Interviewer: The target is the polyhydroxyalkanoic acid system protein from Ferrimonas, or possibly one domain of it.

Target sequence: MTSIHIQRNHQMGHQGIRDLSERVASELAHRYQIRWRWQGNELRFKRAGASGLLLPETELITVQMKLGLVLMPMAKVIEIEIESQLDALLARQQV

Starting design, a nanobody numbered sequentially along its chain: EVQLVESGGGVVQPGGSLRLSCVASRIIDPDNSMAWYRQTPGNQRDWLATINHRDKGYYADSVKGRFTVSRDNAKNTVYLQMNSLRPEDTALYYCRDVWDGYWGQGTLVTVSS

The two are predicted to dock like this:
Amino acid sequence: MTSIHIQRNHQMGHQGIRDLSERVASELAHRYQIRWRWQGNELRFKRAGASGLLLPETELITVQMKLGLVLMPMAKVIEIEIESQLDALLARQQV
Amino acid sequence: EVQLVESGGGVVQPGGSLRLSCVASRIIDPDNSMAWYRQTPGNQRDWLATINHRDKGYYADSVKGRFTVSRDNAKNTVYLQMNSLRPEDTALYYCRDVWDGYWGQGTLVTVSS
């Protein structure tokens, strides 16, 4: 398995980072046919060959994914895409 | 199932230091992020610090510069070094395995003169 690990500090507040998490998850669902749902304060997502979480905290957002053999070649592309989306969305919320 | 056990809590004067430990019952995947939280009565748990797969620490503003998260994978242990403690740091402190979502039972820290 190949893992993706992303962390970003933020100052969006709890509701703001939860809304951002849903936007990221919706994009992943659209591009990669991933299903997602909230499980308490964790956004969990999966499809065949991939599982992951978005964990919005008061001042941190963590994204972690584990990829199986079929998606493993895409790991760096997926990582860069998620980082780019996070950075763009977080920049809109100027500190 | 992984069990997490926090320890190192106690009573300390303002300005003092404590080191908390979080020991897992079996080997934690070193690629999993580990995090520390604290909770006061009547409030939700507050995130304090996360250590990622490359041992980089991330901190809430309220503890940045005073707290340091670290990990010893050989001992299956995560640490929280707490310096310059203040009365408002009084809380029950928890560790968490981020990927699997396991929580410890907590260790109490009291900062009082």

Every statement about structure or binding here is computed by a model; nothing has been measured.

Interviewer: Trial 1 is Y58D, in the binder's CDR2. What is Y58 doing beforehand?

Designer: It packs on the target's Q7, a strand residue, and L60 at the strand's edge. With aspartate there, the design ranks lower, and the starting design stays the best so far. The predicted pose shifts: D58 now hydrogen-bonds to H14 and T58 of the target and packs on E57. That also puts its negative charge close to E57, another acid, and this repulsion is a likely part of the cost.

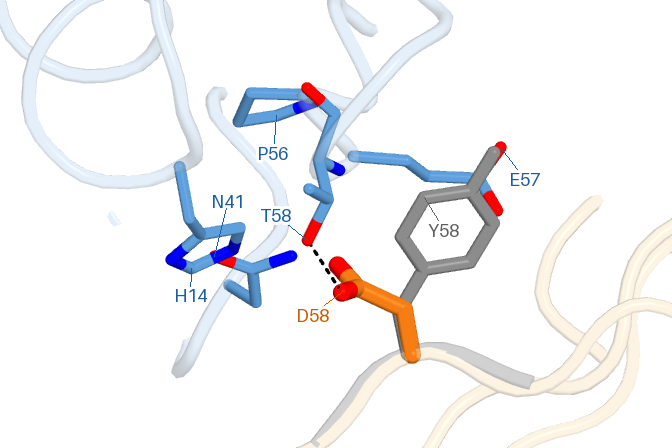
Y58D, with the old side chain in gray, the new one in orange and the target's H14, N41, P56, E57 and T58 in blue; the old binder is laid onto the new pose. The close-ups each come from a single predicted structure, whose polar contacts are dashed; only those that persist from model to model count as bonds in the text.

Interviewer: Trial 2 stays at that position but removes the side chain altogether: Y58G.

Designer: The tyrosine being removed is the same one, resting on Q7 and L60. This time the design ranks about level with its parent, so the mutation isn't carried forward. G58 has only marginal contact with Q7 and L60, and N52 loses its hydrogen bond to Q7. In exchange, H53 gains a hydrogen bond to H5, and the backbone of D31 gains one to Q64. Those gains may offset the losses. Glycine also brings no charge near the target's acids, unlike aspartate.

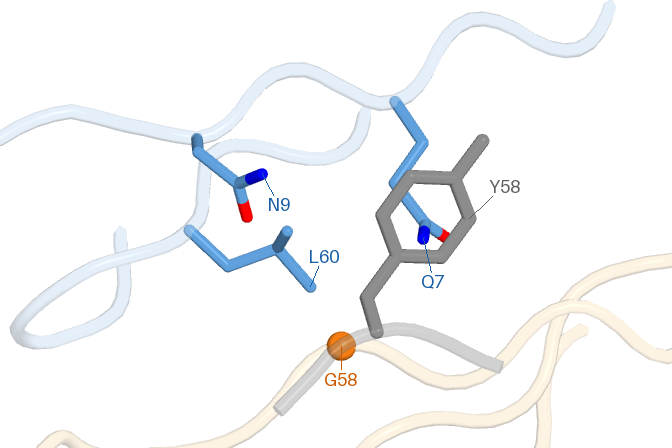
Y58G beside the target's Q7, N9 and L60.

Interviewer: Trial 3 makes three mutations at once, D31Y + W99I + G101L, one in CDR1 and two in CDR3.

Designer: W99 has the most to lose. It packs on G52, L53, Q64 and K66, while its backbone hydrogen-bonds to R44. D31 makes a backbone hydrogen bond to H5, and G101 lies near E42 and R44 with little real contact. The triple variant ranks far lower and is dropped. The model doesn't settle on a trustworthy pose, so there are no new contacts to read. Losing the broad aromatic ring at 99 is a plausible cause, but the three mutations can't be separated.

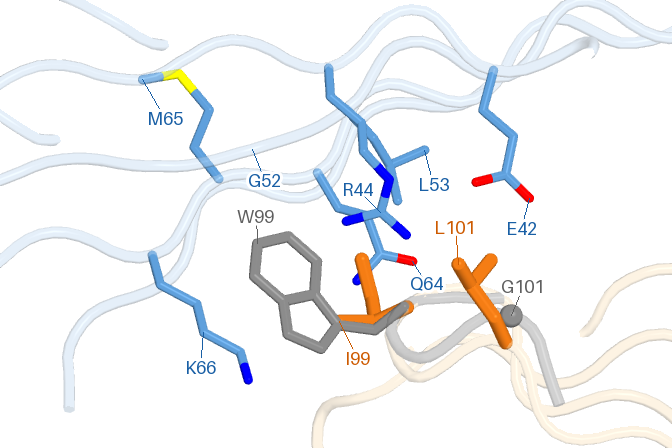
W99I and G101L, with the target's E42, R44, G52, L53, Q64, M65 and K66.

Interviewer: Trial 4 is Y59R + R96L, which adds a positive charge in CDR2 and removes one from CDR3.

Designer: R96 forms a salt bridge with the target's E42 and packs on L55. Y59 only grazes N9. Together the mutations are expected to hurt badly, and the starting design remains the best so far. The pose changes, L96 has no lasting contact with the target, and R59 makes only a backbone hydrogen bond, to R23. Leucine has no charge to pair with E42, which probably contributes, though R59 may share the blame.

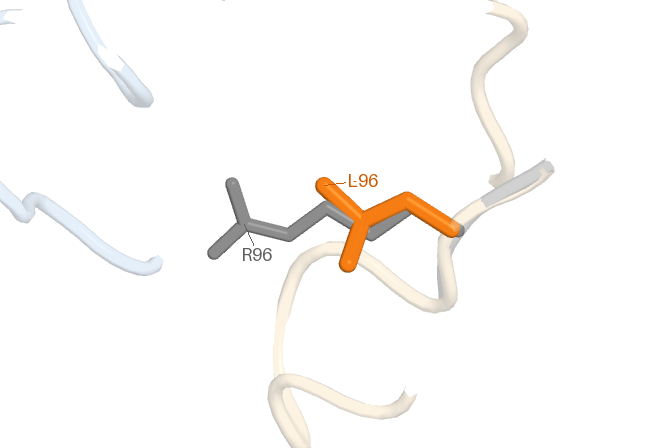
R96L, with the old binder laid onto the new pose; no target residue is close enough to be drawn.

Interviewer: Trial 5 is V98I + W99F, two neighbouring CDR3 residues exchanged for relatives.

Designer: V98 packs on L53 and L55. W99 has the broad contact already described, from G52 to K66. This pair ranks higher, and both mutations are carried forward. I98 keeps both leucines, while F99 keeps the old contacts and adds S51. Elsewhere, N32 gains a hydrogen bond to K66, but D61 loses one to Q11. Both replacements preserve the greasy or aromatic character of the originals, which fits the result, but nothing here shows which one helps.

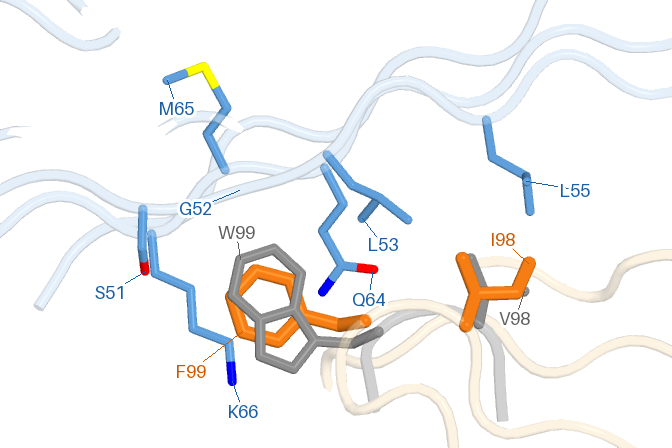
V98I and W99F over the target's S51, G52, L53, L55, Q64, M65 and K66.

Interviewer: Trial 6 builds on that with Y59M + D100R, in CDR2 and CDR3.

Designer: Neither old residue does much: Y59 sits near N9 and D100 near R44, both with slight contact. Even so, the double variant ranks far lower and is set aside. No reliable pose comes out of the model, so the contacts can't explain the drop. One possibility is that R100 places a positive charge near the target's R44, but M59 could equally be at fault.

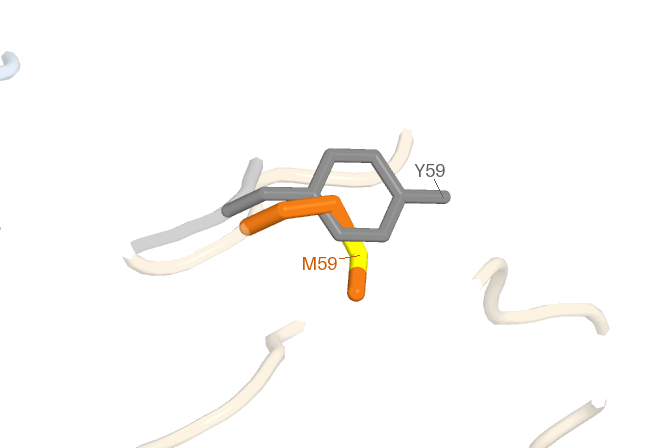
Y59M in close-up; no target residue is close enough to be drawn.

Interviewer: Trial 7 is a single mutation in CDR1, D31L.

Designer: In the best design so far, D31 touches the target through its backbone, with a hydrogen bond to Q64. Swapping its side chain leaves the ranking essentially unchanged, so D31 stays for now. L31 keeps the bond to Q64 and adds a backbone one to H5. Since the backbone does the work, it makes sense that losing the acid costs little.

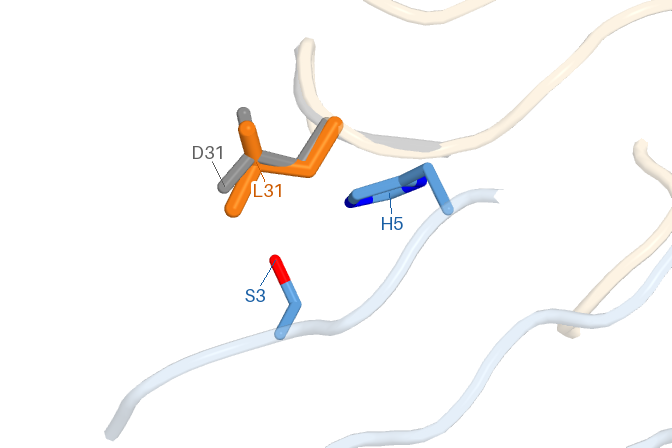
D31L near the target's S3 and H5.

Interviewer: Trial 8 pairs N32T in CDR1 with F99Y in CDR3.

Designer: N32 hydrogen-bonds to Q64 and K66, and F99 packs across S51, G52, L53, Q64 and K66. The pair ranks far lower, so neither mutation is kept. Y99 holds most of the old surface and even gains a hydrogen bond to S51. T32, however, makes only faint contact with H5 and Q64. The shorter threonine's lost hydrogen bonds are the likelier cost, though this trial alone can't rule out the tyrosine.

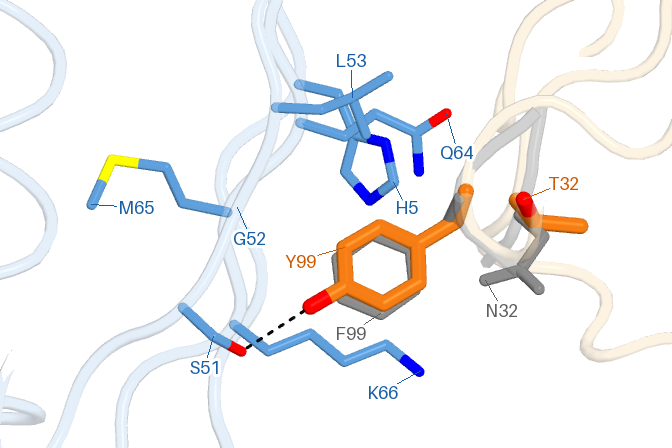
N32T and F99Y, with the target's H5, S51, G52, L53, Q64, M65 and K66.

Interviewer: Trial 9 is N52V + Y58I, which puts two greasy side chains into CDR2.

Designer: Both original residues hydrogen-bond to Q7 and pack on it, and Y58 also covers L60. Replacing them together is predicted to be very damaging, and the best design so far is unchanged. The model offers no dependable pose. Neither new side chain can hydrogen-bond to the polar Q7, which is a reasonable explanation, but the two effects remain tangled.

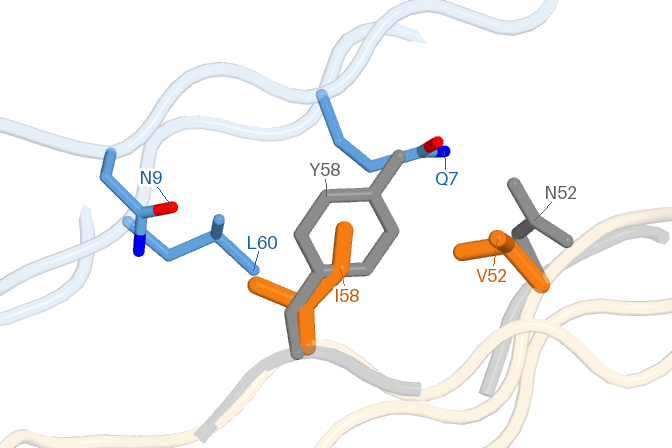
N52V and Y58I laid onto the earlier design's pose, with the target's Q7, N9 and L60.

Interviewer: Trial 10 is P30S + Y58F + F99I, touching all three CDRs.

Designer: P30 has no lasting contact with the target. Y58 hydrogen-bonds to Q7 and packs on Q7 and L60, and F99 has its wide aromatic contact. The trio ranks far lower and goes no further. F58 still packs on both residues, but without the hydrogen bond. I99 packs on Q64 alone. D29 also loses its salt bridge with K66, and N32 loses its hydrogen bonds to Q64 and K66. The shrunken contact at 99 is a likely contributor, not a proven sole cause.

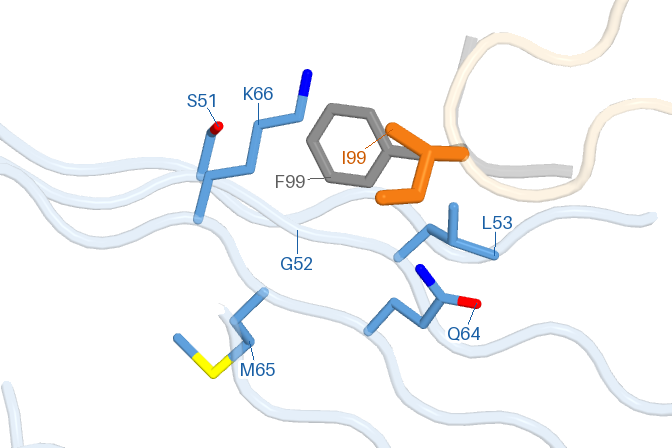
F99I over the target's S51, G52, L53, Q64, M65 and K66.

Interviewer: Trial 11 tests N52 alone, as N52S.

Designer: N52 hydrogen-bonds to Q7 and packs on it. The serine version ranks lower, and asparagine stays. S52 hardly reaches Q7, and Y58 loses its own hydrogen bond there, although S33 picks one up. Serine is polar but shorter, so reach probably matters as well as polarity.

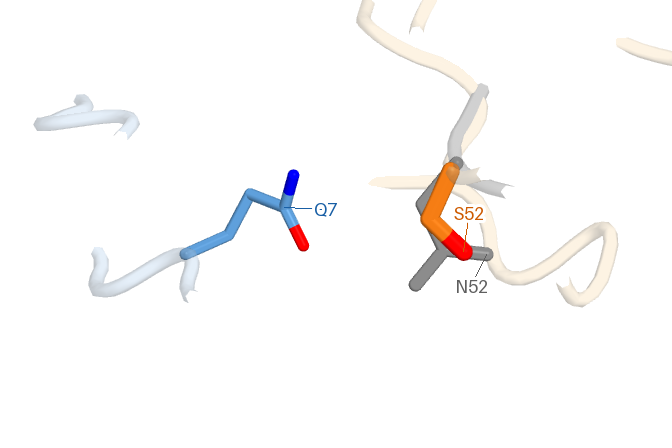
N52S beside the target's Q7.

Interviewer: Trial 12 is T50I + N52D + G101R.

Designer: T50 packs on L60, N52 has its contacts with Q7, and G101 sits lightly beside R44. The combination is expected to hurt a great deal, and none of it is retained. I50 has only weak contact with L60 and T62, and D52 loses the hydrogen bond to Q7. R101 packs on E42 and R44 and hydrogen-bonds to Q39, but its positive charge also lies close to R44's. That repulsion may contribute; the trial can't divide the damage among the three.

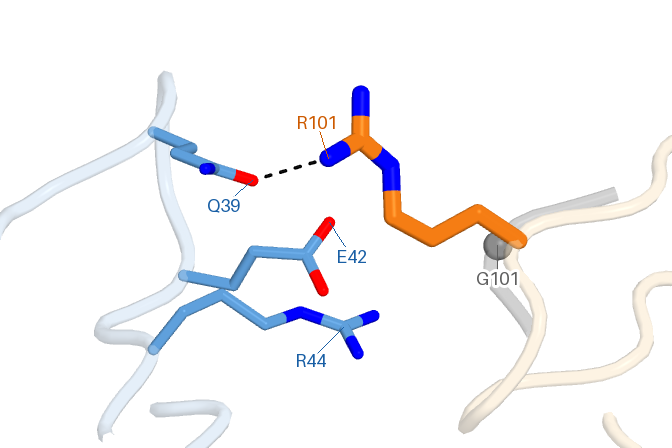
G101R with the target's Q39, E42 and R44.

Interviewer: Trial 13 is D31L + H53G + F99W. D31L has been tried alone, and F99W restores the original tryptophan.

Designer: D31 makes its backbone hydrogen bond to Q64, H53 packs on H5, and F99 has its broad contact. This combination ranks higher and becomes the best design so far. L31 now packs on S3, and W99 adds M65 to the surface F99 covered. G53 mostly gives up H5, but N52 now packs there, and R54 hydrogen-bonds to the backbone of S3. The wider tryptophan ring plausibly accounts for the extra packing, but the credit can't be assigned to any one mutation.

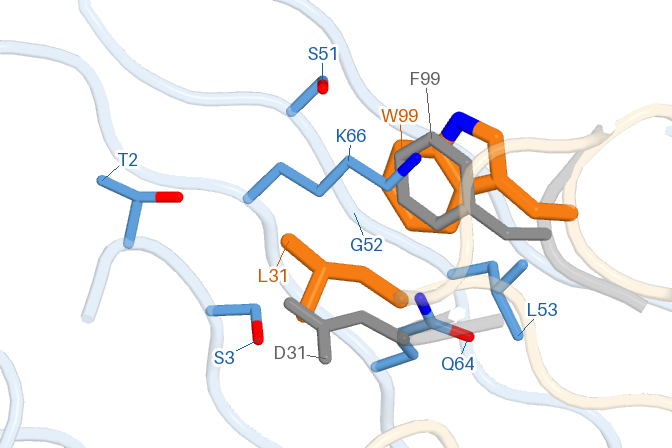
D31L and F99W, with the target's T2, S3, S51, G52, L53, Q64 and K66.

Interviewer: Trial 14 is I98L, trading one greasy residue for another of equal size.

Designer: I98 packs on L53 and L55, and its backbone hydrogen-bonds to R44. Leucine ranks lower, so isoleucine stays. L98 keeps the backbone bond and L55 but loses its packing on L53. The two side chains differ only in where they branch, so shape is the probable issue.

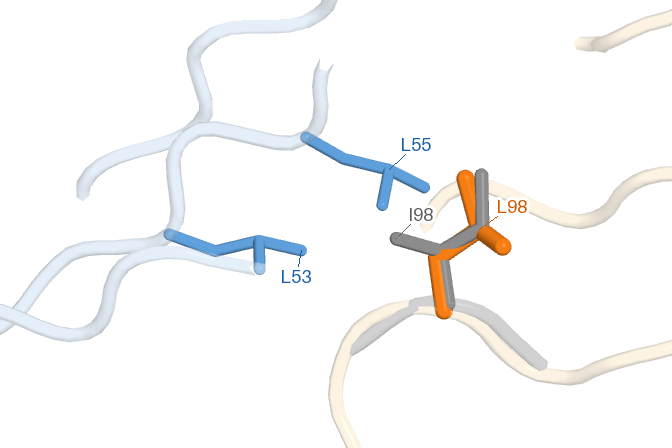
I98L against the target's L53 and L55.

Interviewer: Trial 15 is N32T + S33T, side by side in CDR1.

Designer: N32 hydrogen-bonds to K66. S33 bonds to Q64 through both its backbone and its side chain. The pair ranks far lower and is not adopted. T32 only brushes Q64, and T33 keeps just one of the two kinds of bond. Nearby, L31 loses its contacts with S3 and Q64, and R54 loses its bond to S3. The missing bond to K66 is a likely factor, but the pair leaves the source open.

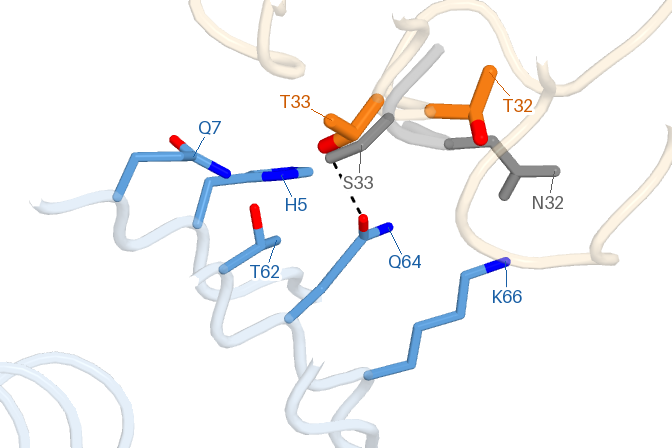
N32T and S33T near the target's H5, Q7, T62, Q64 and K66.

Interviewer: Trial 16 leaves N32 alone and makes S33L.

Designer: The same two kinds of hydrogen bond to Q64 are at stake. Leucine ranks far lower, and S33 remains. The model commits to no believable pose. A bulky side chain that can't hydrogen-bond is a poor match for the polar Q64, which probably explains it.

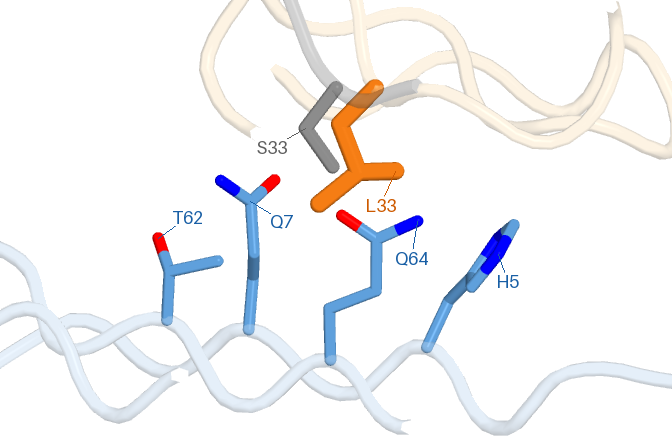
S33L near the target's H5, Q7, T62 and Q64.

Interviewer: Trial 17 is S33T by itself.

Designer: S33 starts from those same bonds to Q64. Threonine alone ranks higher, and it is carried forward. T33 keeps both bonds, and the backbone of G53 gains one to H5. Threonine retains serine's hydroxyl and adds only a methyl group, so it plausibly fills space without giving up polarity. Because S33T helps alone, N32T looks like the harmful half of trial 15.

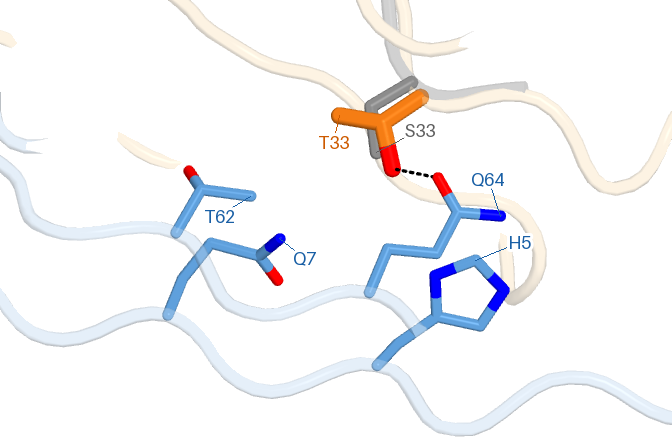
S33T near the target's H5, Q7, T62 and Q64.

Interviewer: Which design is best overall?

Designer: The one from trial 17. It is predicted to rank far above the start, from which it differs by D31L, S33T, H53G and V98I; position 99 is tryptophan again.

Best design: EVQLVESGGGVVQPGGSLRLSCVASRIIDPLNTMAWYRQTPGNQRDWLATINGRDKGYYADSVKGRFTVSRDNAKNTVYLQMNSLRPEDTALYYCRDIWDGYWGQGTLVTVSS

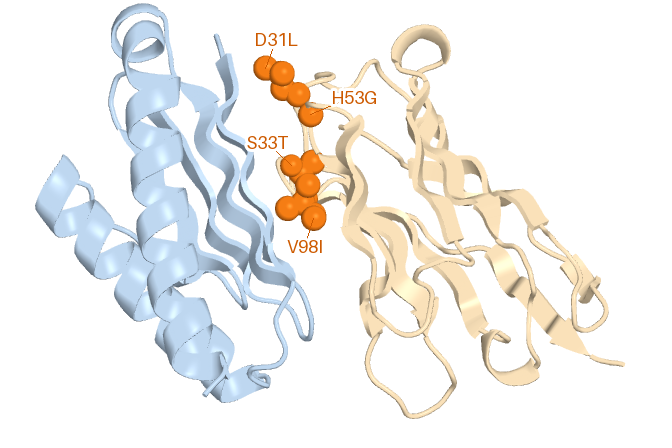
The whole complex, with the target in pale blue, the binder in pale orange and the side chains that differ from the start as orange spheres.

Interviewer: So what does this target want from a binder?

Designer: The predictions favor a large aromatic at 99, lying across S51 to L53 and Q64 to K66. Tryptophan and phenylalanine both appear in improved designs, while isoleucine appears only in failed combinations. At 98, isoleucine suits L53 and L55 better than leucine does.

In CDR1, they favor asparagine at 32 for K66 and a small hydroxyl residue at 33 for Q64, with threonine ahead of serine and leucine poor. Position 31 tolerates leucine, since its backbone makes the hydrogen bonds. D29 also forms a salt bridge with K66.

In CDR2, asparagine at 52 is favored for Q7, and serine is too short. Position 58 is more forgiving: glycine costs little in the starting design, but aspartate is a poor choice near E57. The final model also has R54 pairing with E79 and bonding to the backbone of S3.

Arginine at 96 is worth keeping opposite E42, although its replacement was only tested alongside another mutation. Added positive charge near R44 is best avoided, with the same caution. Changes at 59 also appear only in failed pairs, so tyrosine is the safer choice there, not a proven need.